Side-chain changes in a minibinder against a HicB-like antitoxin

The target was a HicB-like antitoxin of toxin-antitoxin system domain-containing protein.

Target sequence: MKLAYPAIITYCEEDNSYSIEFPDLQGCVSGGFSLIEAIEMGIDAASGWILTEIEEGNAVPKASEPTKIKLPDNKSFINMLILDMDSYSEKYSSKCVRKNITLPKWVNTLAEKNNVNFSQLLQNTIVEKYVGVM

Starting binder sequence: DRELLKILFDAVRNNDDAEGAEAAATHSIRVLREAVKDDPALQAMLADVEADFEKVQAAGPTERKARRILRKLLGVGRETAKVRRAKERQ

Co-folded model of the target and the binder:
Amino acid sequence: MKLAYPAIITYCEEDNSYSIEFPDLQGCVSGGFSLIEAIEMGIDAASGWILTEIEEGNAVPKASEPTKIKLPDNKSFINMLILDMDSYSEKYSSKCVRKNITLPKWVNTLAEKNNVNFSQLLQNTIVEKYVGVM
Amino acid sequence: DRELLKILFDAVRNNDDAEGAEAAATHSIRVLREAVKDDPALQAMLADVEADFEKVQAAGPTERKARRILRKLLGVGRETAKVRRAKERQ
């Protein structure tokens, strides 16, 4: 599952630093002393923010349209950042729960013929269908 | 202001586990309390984050929850730097 959110990046000349914040993710801020660092730290911050909300059973926010975001000053700009939630959750959410399932024989035969990964398919389908968007 | 931000950035960057992130949050709060001592609005912002930190500590901090606190503290630090620069120019 990949999500995209606009980020506001602001350069501060006095500190030679960058801040990054996500208008749709309340309290999700980060930064760095280079643009690359600020982006990397911002992606980490947003991914952690989203994973925490999902694990708590909360809906993820709807992403704002970047053209409608009001910039705080002329040293700010918008960057649409992609969150790879599958990669992030695999790294930071190692707890798995075992489930036993029963399938009609013809369904199991179909799955085996197509080399279906049951765990991945079930996970992707649940996330796609039931992760709410505000 | 650069030294304050460096402390806060390093806290976020360098603390990969719950215990380290919790210790860094405690230190960052102490540094920020001194930095905001003359500005009630910044004190209120810091107090809100301190309240959240106490809840995280009581619930048993995870790495992600503790790092989220560090990011909120970084936000307070950035506002502090902005306000202090504006006052110095007056």

Every structure and every effect on binding described here was predicted by computer, and none was measured in a laboratory.

With Arg64→Leu in place, the first candidate was predicted to outbind its parent, the starting design, by a wide margin. On binder helix 4, the arginine had touched target Leu51 and made polar bonds to Thr52, Glu55 and the Tyr92 backbone. Leucine gave up those bonds and rested against target Gly48 and Leu51, suggesting that this patch suited a nonpolar side chain. This candidate became the parent.

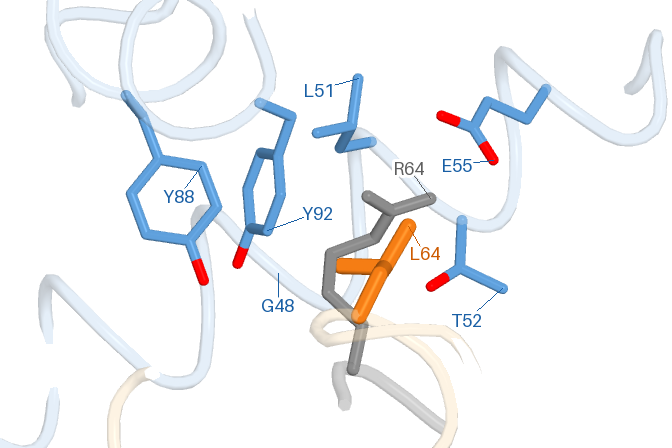
Arg64→Leu beside target Gly48, Leu51, Thr52 and Glu55, with the old side chain gray, the new one orange and the target's residues blue. In every panel, a dashed line is a polar contact in that particular model; the text goes by what most predictions agree on, which may be fewer bonds.

The binder with Lys6→Phe and Arg67→Lys fell far below the parent in predicted binding. Position 6, on helix 1, still lay against target Phe33, and position 67, on helix 4, kept its salt bridge to target Asp44. Elsewhere, binder Arg2 and Asp16 lost bonds to target Asn16 and Lys91, respectively. Neither mutation could be blamed alone, and both were dropped.

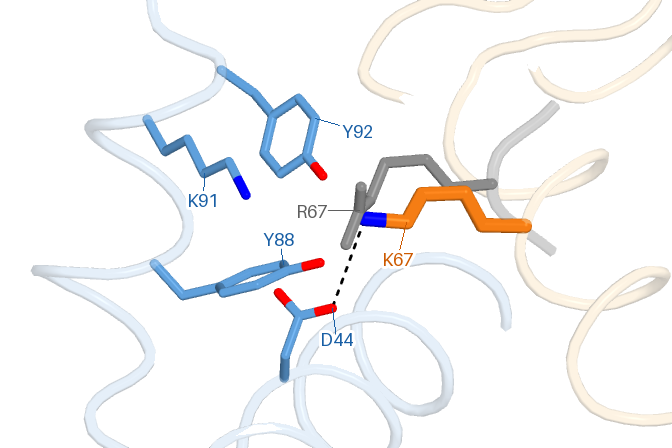
Arg67→Lys with target Asp44, Tyr88, Lys91 and Tyr92.

Relative to the parent, the Leu74→Ser candidate was expected to bind worse. The leucine on helix 4 had leaned on target Ser30, whereas serine found no steady partner. It was probably too small to cover that surface, and leucine stayed.

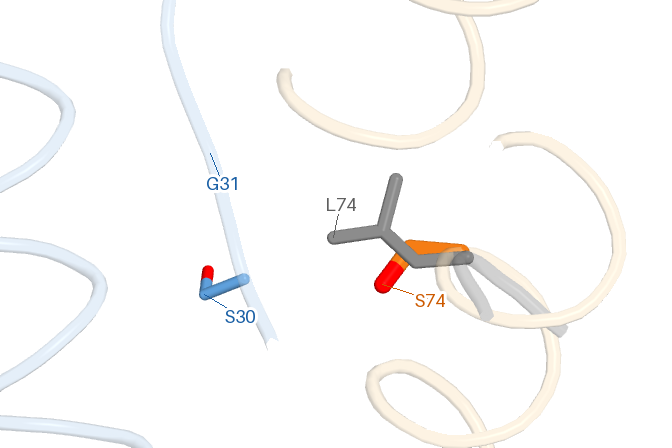
Leu74→Ser near target Ser30 and Gly31.

Together, Arg13→Ala and Leu64→Arg made a far poorer predicted binder than the parent. They removed a helix 1 side chain that had paired with target Glu37, along with the leucine over target Gly48 and Leu51. The candidate could not be placed reliably on the target, so there were no new contacts to interpret, and it was set aside.

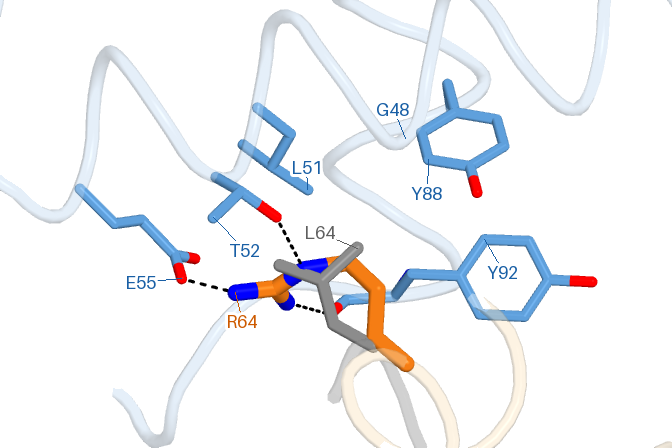
Leu64→Arg with target Gly48, Leu51, Thr52 and Glu55.

So here was the deal with the Leu5→Asn and Asp16→Glu variant: it was predicted to bind much worse. Leu5, on helix 1, had grazed target Asp15, Ser17 and Phe33, while asparagine brushed only Asp15. In a binder loop, Asp16 had formed a salt bridge with target Lys91, which glutamate failed to hold despite having the same charge. Binder Arg2 also lost its hydrogen bonds to the target backbone. Neither mutation was kept.

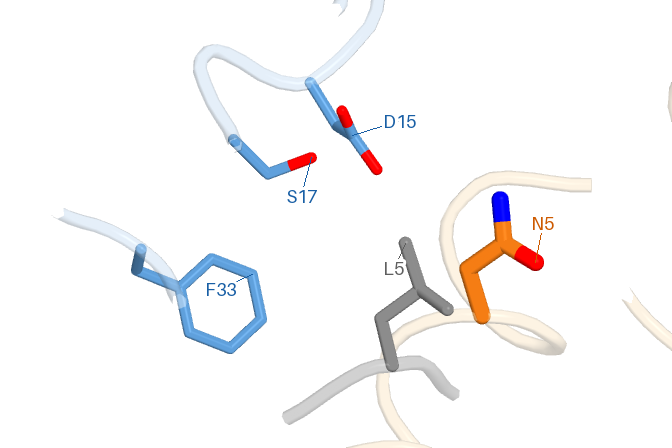
Leu5→Asn beside target Asp15, Ser17 and Phe33.

With Leu64→Ala in place, the modelled binder fell well short of the parent. Where leucine had sat against target Gly48 and Leu51, alanine only skimmed Leu51 and Thr52. Being nonpolar was apparently not enough without the bulk to reach the target helix, so leucine remained.

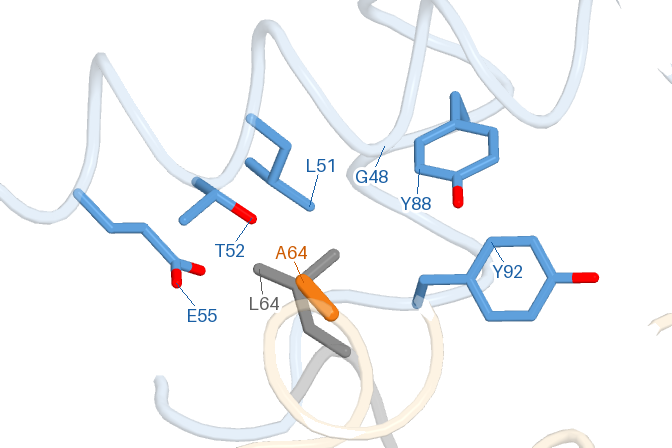
Leu64→Ala facing target Gly48, Leu51 and Thr52.

The binder with Asp16→Ser underperformed the parent in predicted binding. The neutral serine lost both the packing and the salt bridge with target Lys91. That charge pair seemed useful in this parent, which kept its aspartate.

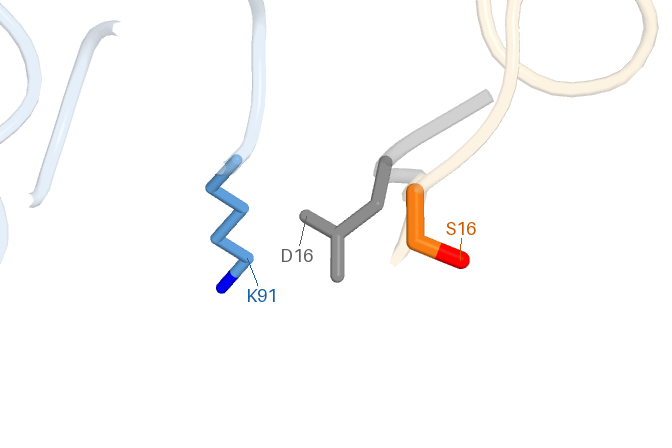
Asp16→Ser with target Lys91.

Relative to the parent, a candidate with Arg67→Lys alone was expected to bind worse. Lysine still paired with target Asp44, but its positive charge lay near target Lys91, and repulsion may have contributed. The penalty was smaller than when Lys6→Phe came with it, suggesting that the phenylalanine had added a cost of its own. Arginine stayed.

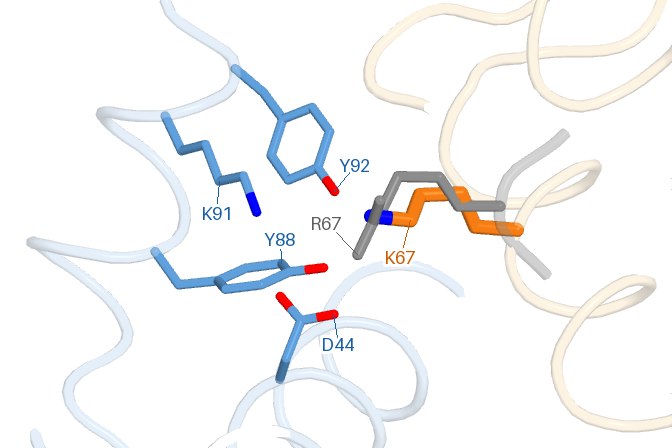
Arg67→Lys near target Asp44 and Lys91.

Leu74→Ile made the design a better predicted binder than the parent. Both side chains touched target Ser30, so isoleucine, which branches closer to the backbone, may simply have fitted more snugly. Nearby, binder Arg67 gained a hydrogen bond to target Tyr92, and binder Arg78 switched its hydrogen bond from target Ser19 to the Ile20 backbone. This candidate became the parent.

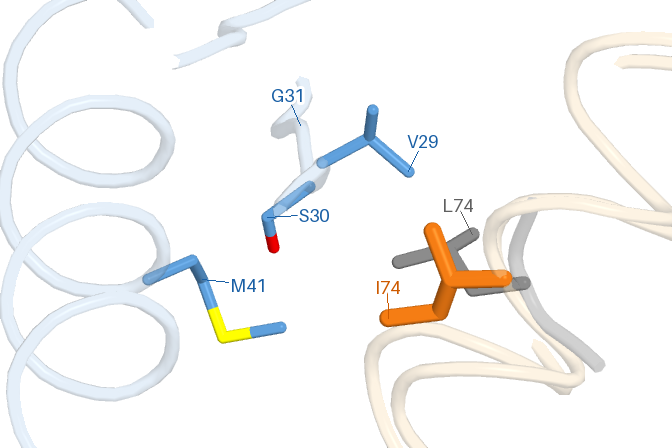
Leu74→Ile with target Val29, Ser30, Gly31 and Met41.

As for the Asp1→Ala variant, it was predicted to bind about the same. The aspartate at the binder's tip had sat near another negative charge, target Asp15, which alanine merely brushed. Removing that possible repulsion brought no evident benefit, and the parent stood.

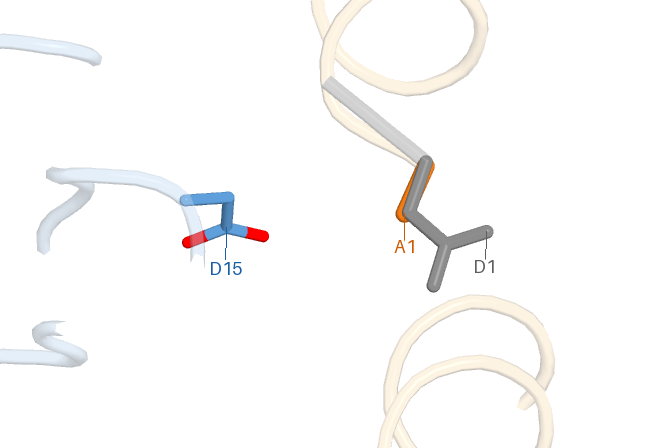
Asp1→Ala beside target Asp15.

With Thr26→Ile in place, the binder appeared to match the parent in computed binding. Neither side chain at this helix 2 position made lasting contact with the target, which probably explained the tie, although binder Arg71 picked up a hydrogen bond to target Tyr88. The mutation was not carried forward.

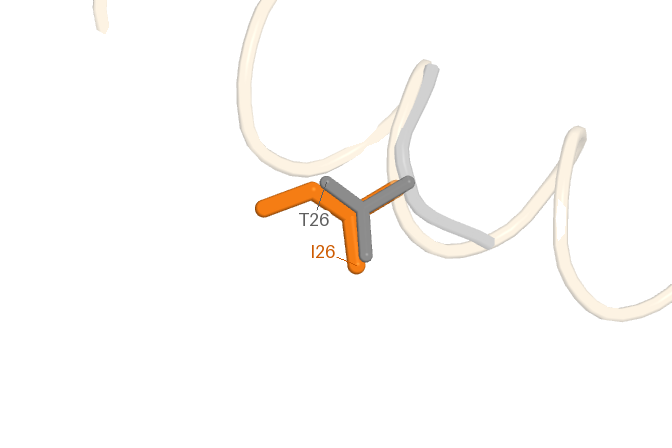
Thr26→Ile, with no target residue near enough to be drawn.

The binder with Phe9→Arg and Arg67→Leu was predicted to underperform the parent badly. On helix 1, Phe9 had covered target Gly31, Gly32, Phe33 and Met41, where the glycines plausibly left room for a flat ring. Arginine retained only Phe33 of these, while adding a salt bridge to target Glu37. Leu67 still touched target Tyr92 but could neither hydrogen-bond to it nor pair with target Asp44. Either mutation could have mattered, and both were discarded.

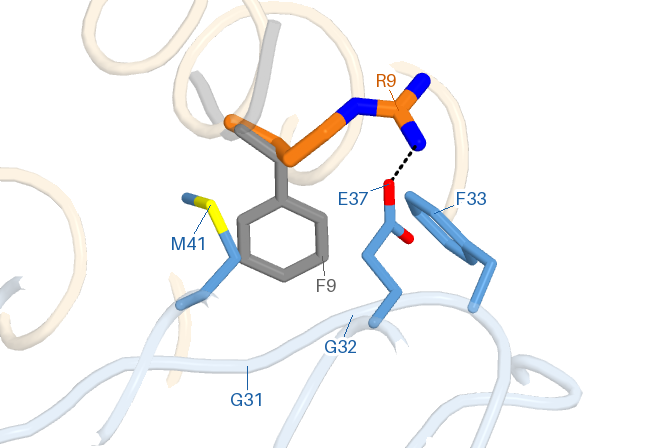
Phe9→Arg with target Gly31, Gly32, Phe33, Glu37 and Met41.

Relative to the parent, the candidate with Arg71→His and Arg78→Leu, both on helix 4, was expected to bind better. Arg71 had paired with target Asp44 and touched Ala45. The more compact histidine hydrogen-bonded to target Ser30 and Asp44 and nestled against Met41 and Ala45. Leu78 kept the arginine's contact with target Ser19 but lost those with Val29 and Ile20, and binder Asp16 let go of target Lys91. The histidine's close fit offered a plausible reason, though neither mutation was tested alone. Both entered the parent.

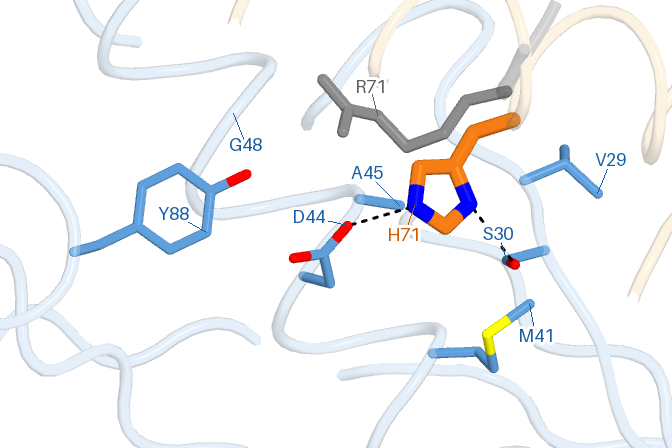
Arg71→His among target Ser30, Met41, Asp44 and Ala45.

Leu64→Asp with His71→Arg gave a poorer predicted binder than the parent. Aspartate abandoned the leucine's contacts with target Gly48, Leu51 and Tyr92 and put a negative charge near target Glu55. Arg71 recovered its salt bridge to target Asp44 but lost the histidine's hold on Ser30 and Met41. Their effects could not be separated, and neither was kept.

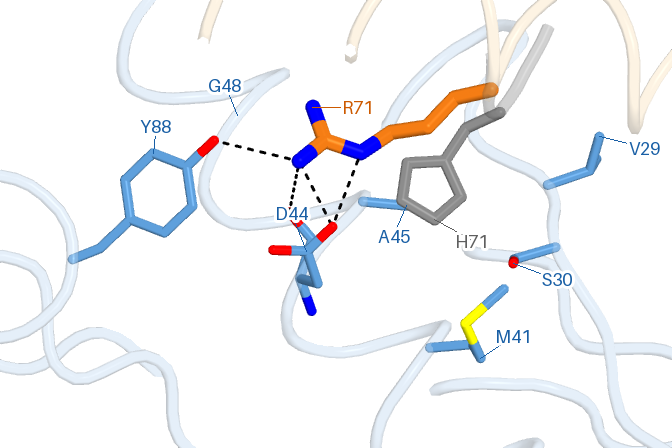
His71→Arg among target Ser30, Met41, Asp44 and Ala45.

Here was the story with the Lys65→His variant: its computed binding was about the same. On helix 4, lysine had just reached target Glu56, and histidine only grazed target Thr52 and Glu55. The position seemed peripheral, and lysine stayed.

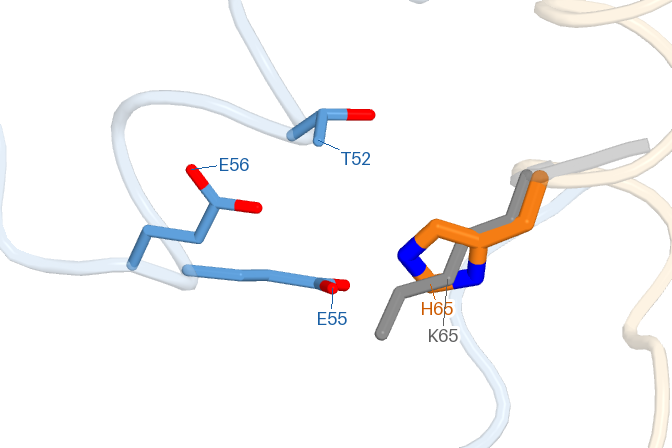
Lys65→His near target Thr52, Glu55 and Glu56.

With Asp1→Leu in place, the binder was predicted to underperform the parent. A faint contact with target Asp15 disappeared, and leucine found no replacement. So small a change did not really explain the result, particularly as alanine had been tolerated. The mutation was dropped.

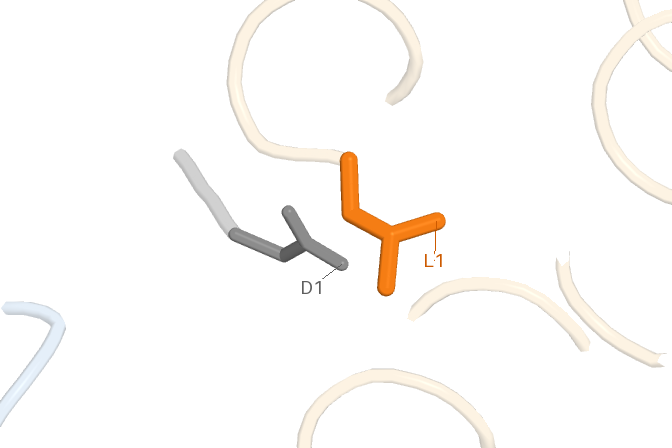
Asp1→Leu, with the old binder overlaid on the new pose and no target residue near enough to be drawn.

The binder with Arg2→Glu and Arg67→Tyr trailed the parent in predicted binding. On helix 1, glutamate still touched target Phe33 but lacked the arginine's donor groups and lost its hydrogen bonds to the backbone of target Asp15 and Asn16. Tyr67 lost the salt bridge to target Asp44 and scarcely met Tyr92. Either loss might have been responsible, and the parent stood.

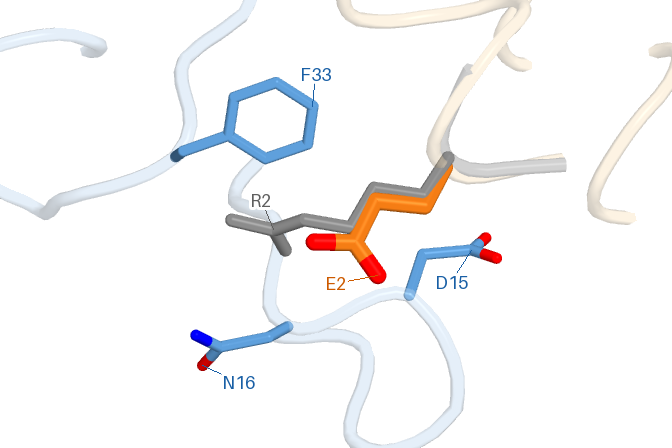
Arg2→Glu with target Asp15, Asn16 and Phe33.

Relative to the parent, the Glu63→Leu candidate was expected to bind about the same. Both side chains on helix 4 rested against target Tyr92, suggesting that this contact did not depend on charge. Glutamate was retained.

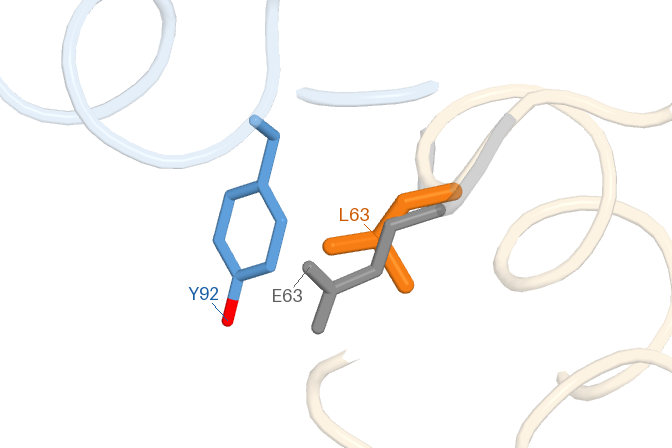
Glu63→Leu beside target Tyr92.

The best design overall carried Arg64→Leu, Arg71→His, Leu74→Ile and Arg78→Leu. Its interface was modelled with confidence, and it was predicted to bind far better than the start.

Final binder sequence: DRELLKILFDAVRNNDDAEGAEAAATHSIRVLREAVKDDPALQAMLADVEADFEKVQAAGPTELKARRILHKLIGVGLETAKVRRAKERQ

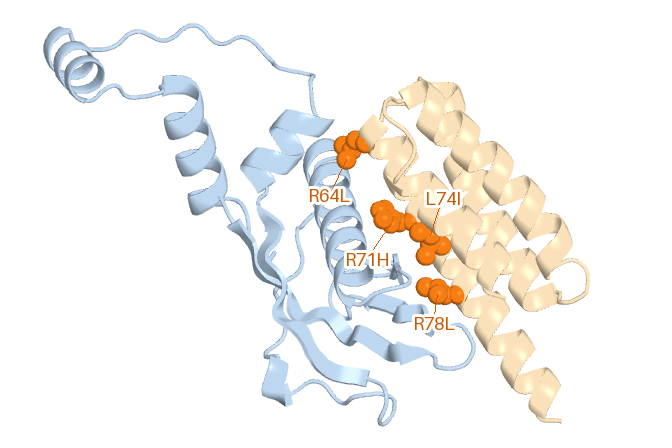
The final complex, with the target pale blue, the binder pale orange and the side chains that differ from the start as orange spheres.

So what did this target want? Along binder helix 4, the predictions favored a substantial nonpolar side chain, leucine, at position 64 over target Gly48 and Leu51, and isoleucine at 74 against target Ser30. They favored arginine at 67 to pair with target Asp44, and histidine at 71 in combination with leucine at 78. On helix 1, they supported keeping Phe9 over the target's glycines, Arg2 bonded to its backbone, Leu5 and Lys6 against its Phe33, and Arg13 beside its Glu37, although that evidence came only from paired mutations.

The predictions argued against alanine or a charged residue at binder position 64, serine at 74, leucine at 1, and even the conservative lysine at 67. Binder Asp16 seemed worth keeping wherever it reached target Lys91, while binder positions 26, 63 and 65 tolerated the mutations tried. Broadly, they favored close nonpolar packing on the target's uncharged patches, with polar groups of the right length and shape to meet their partners.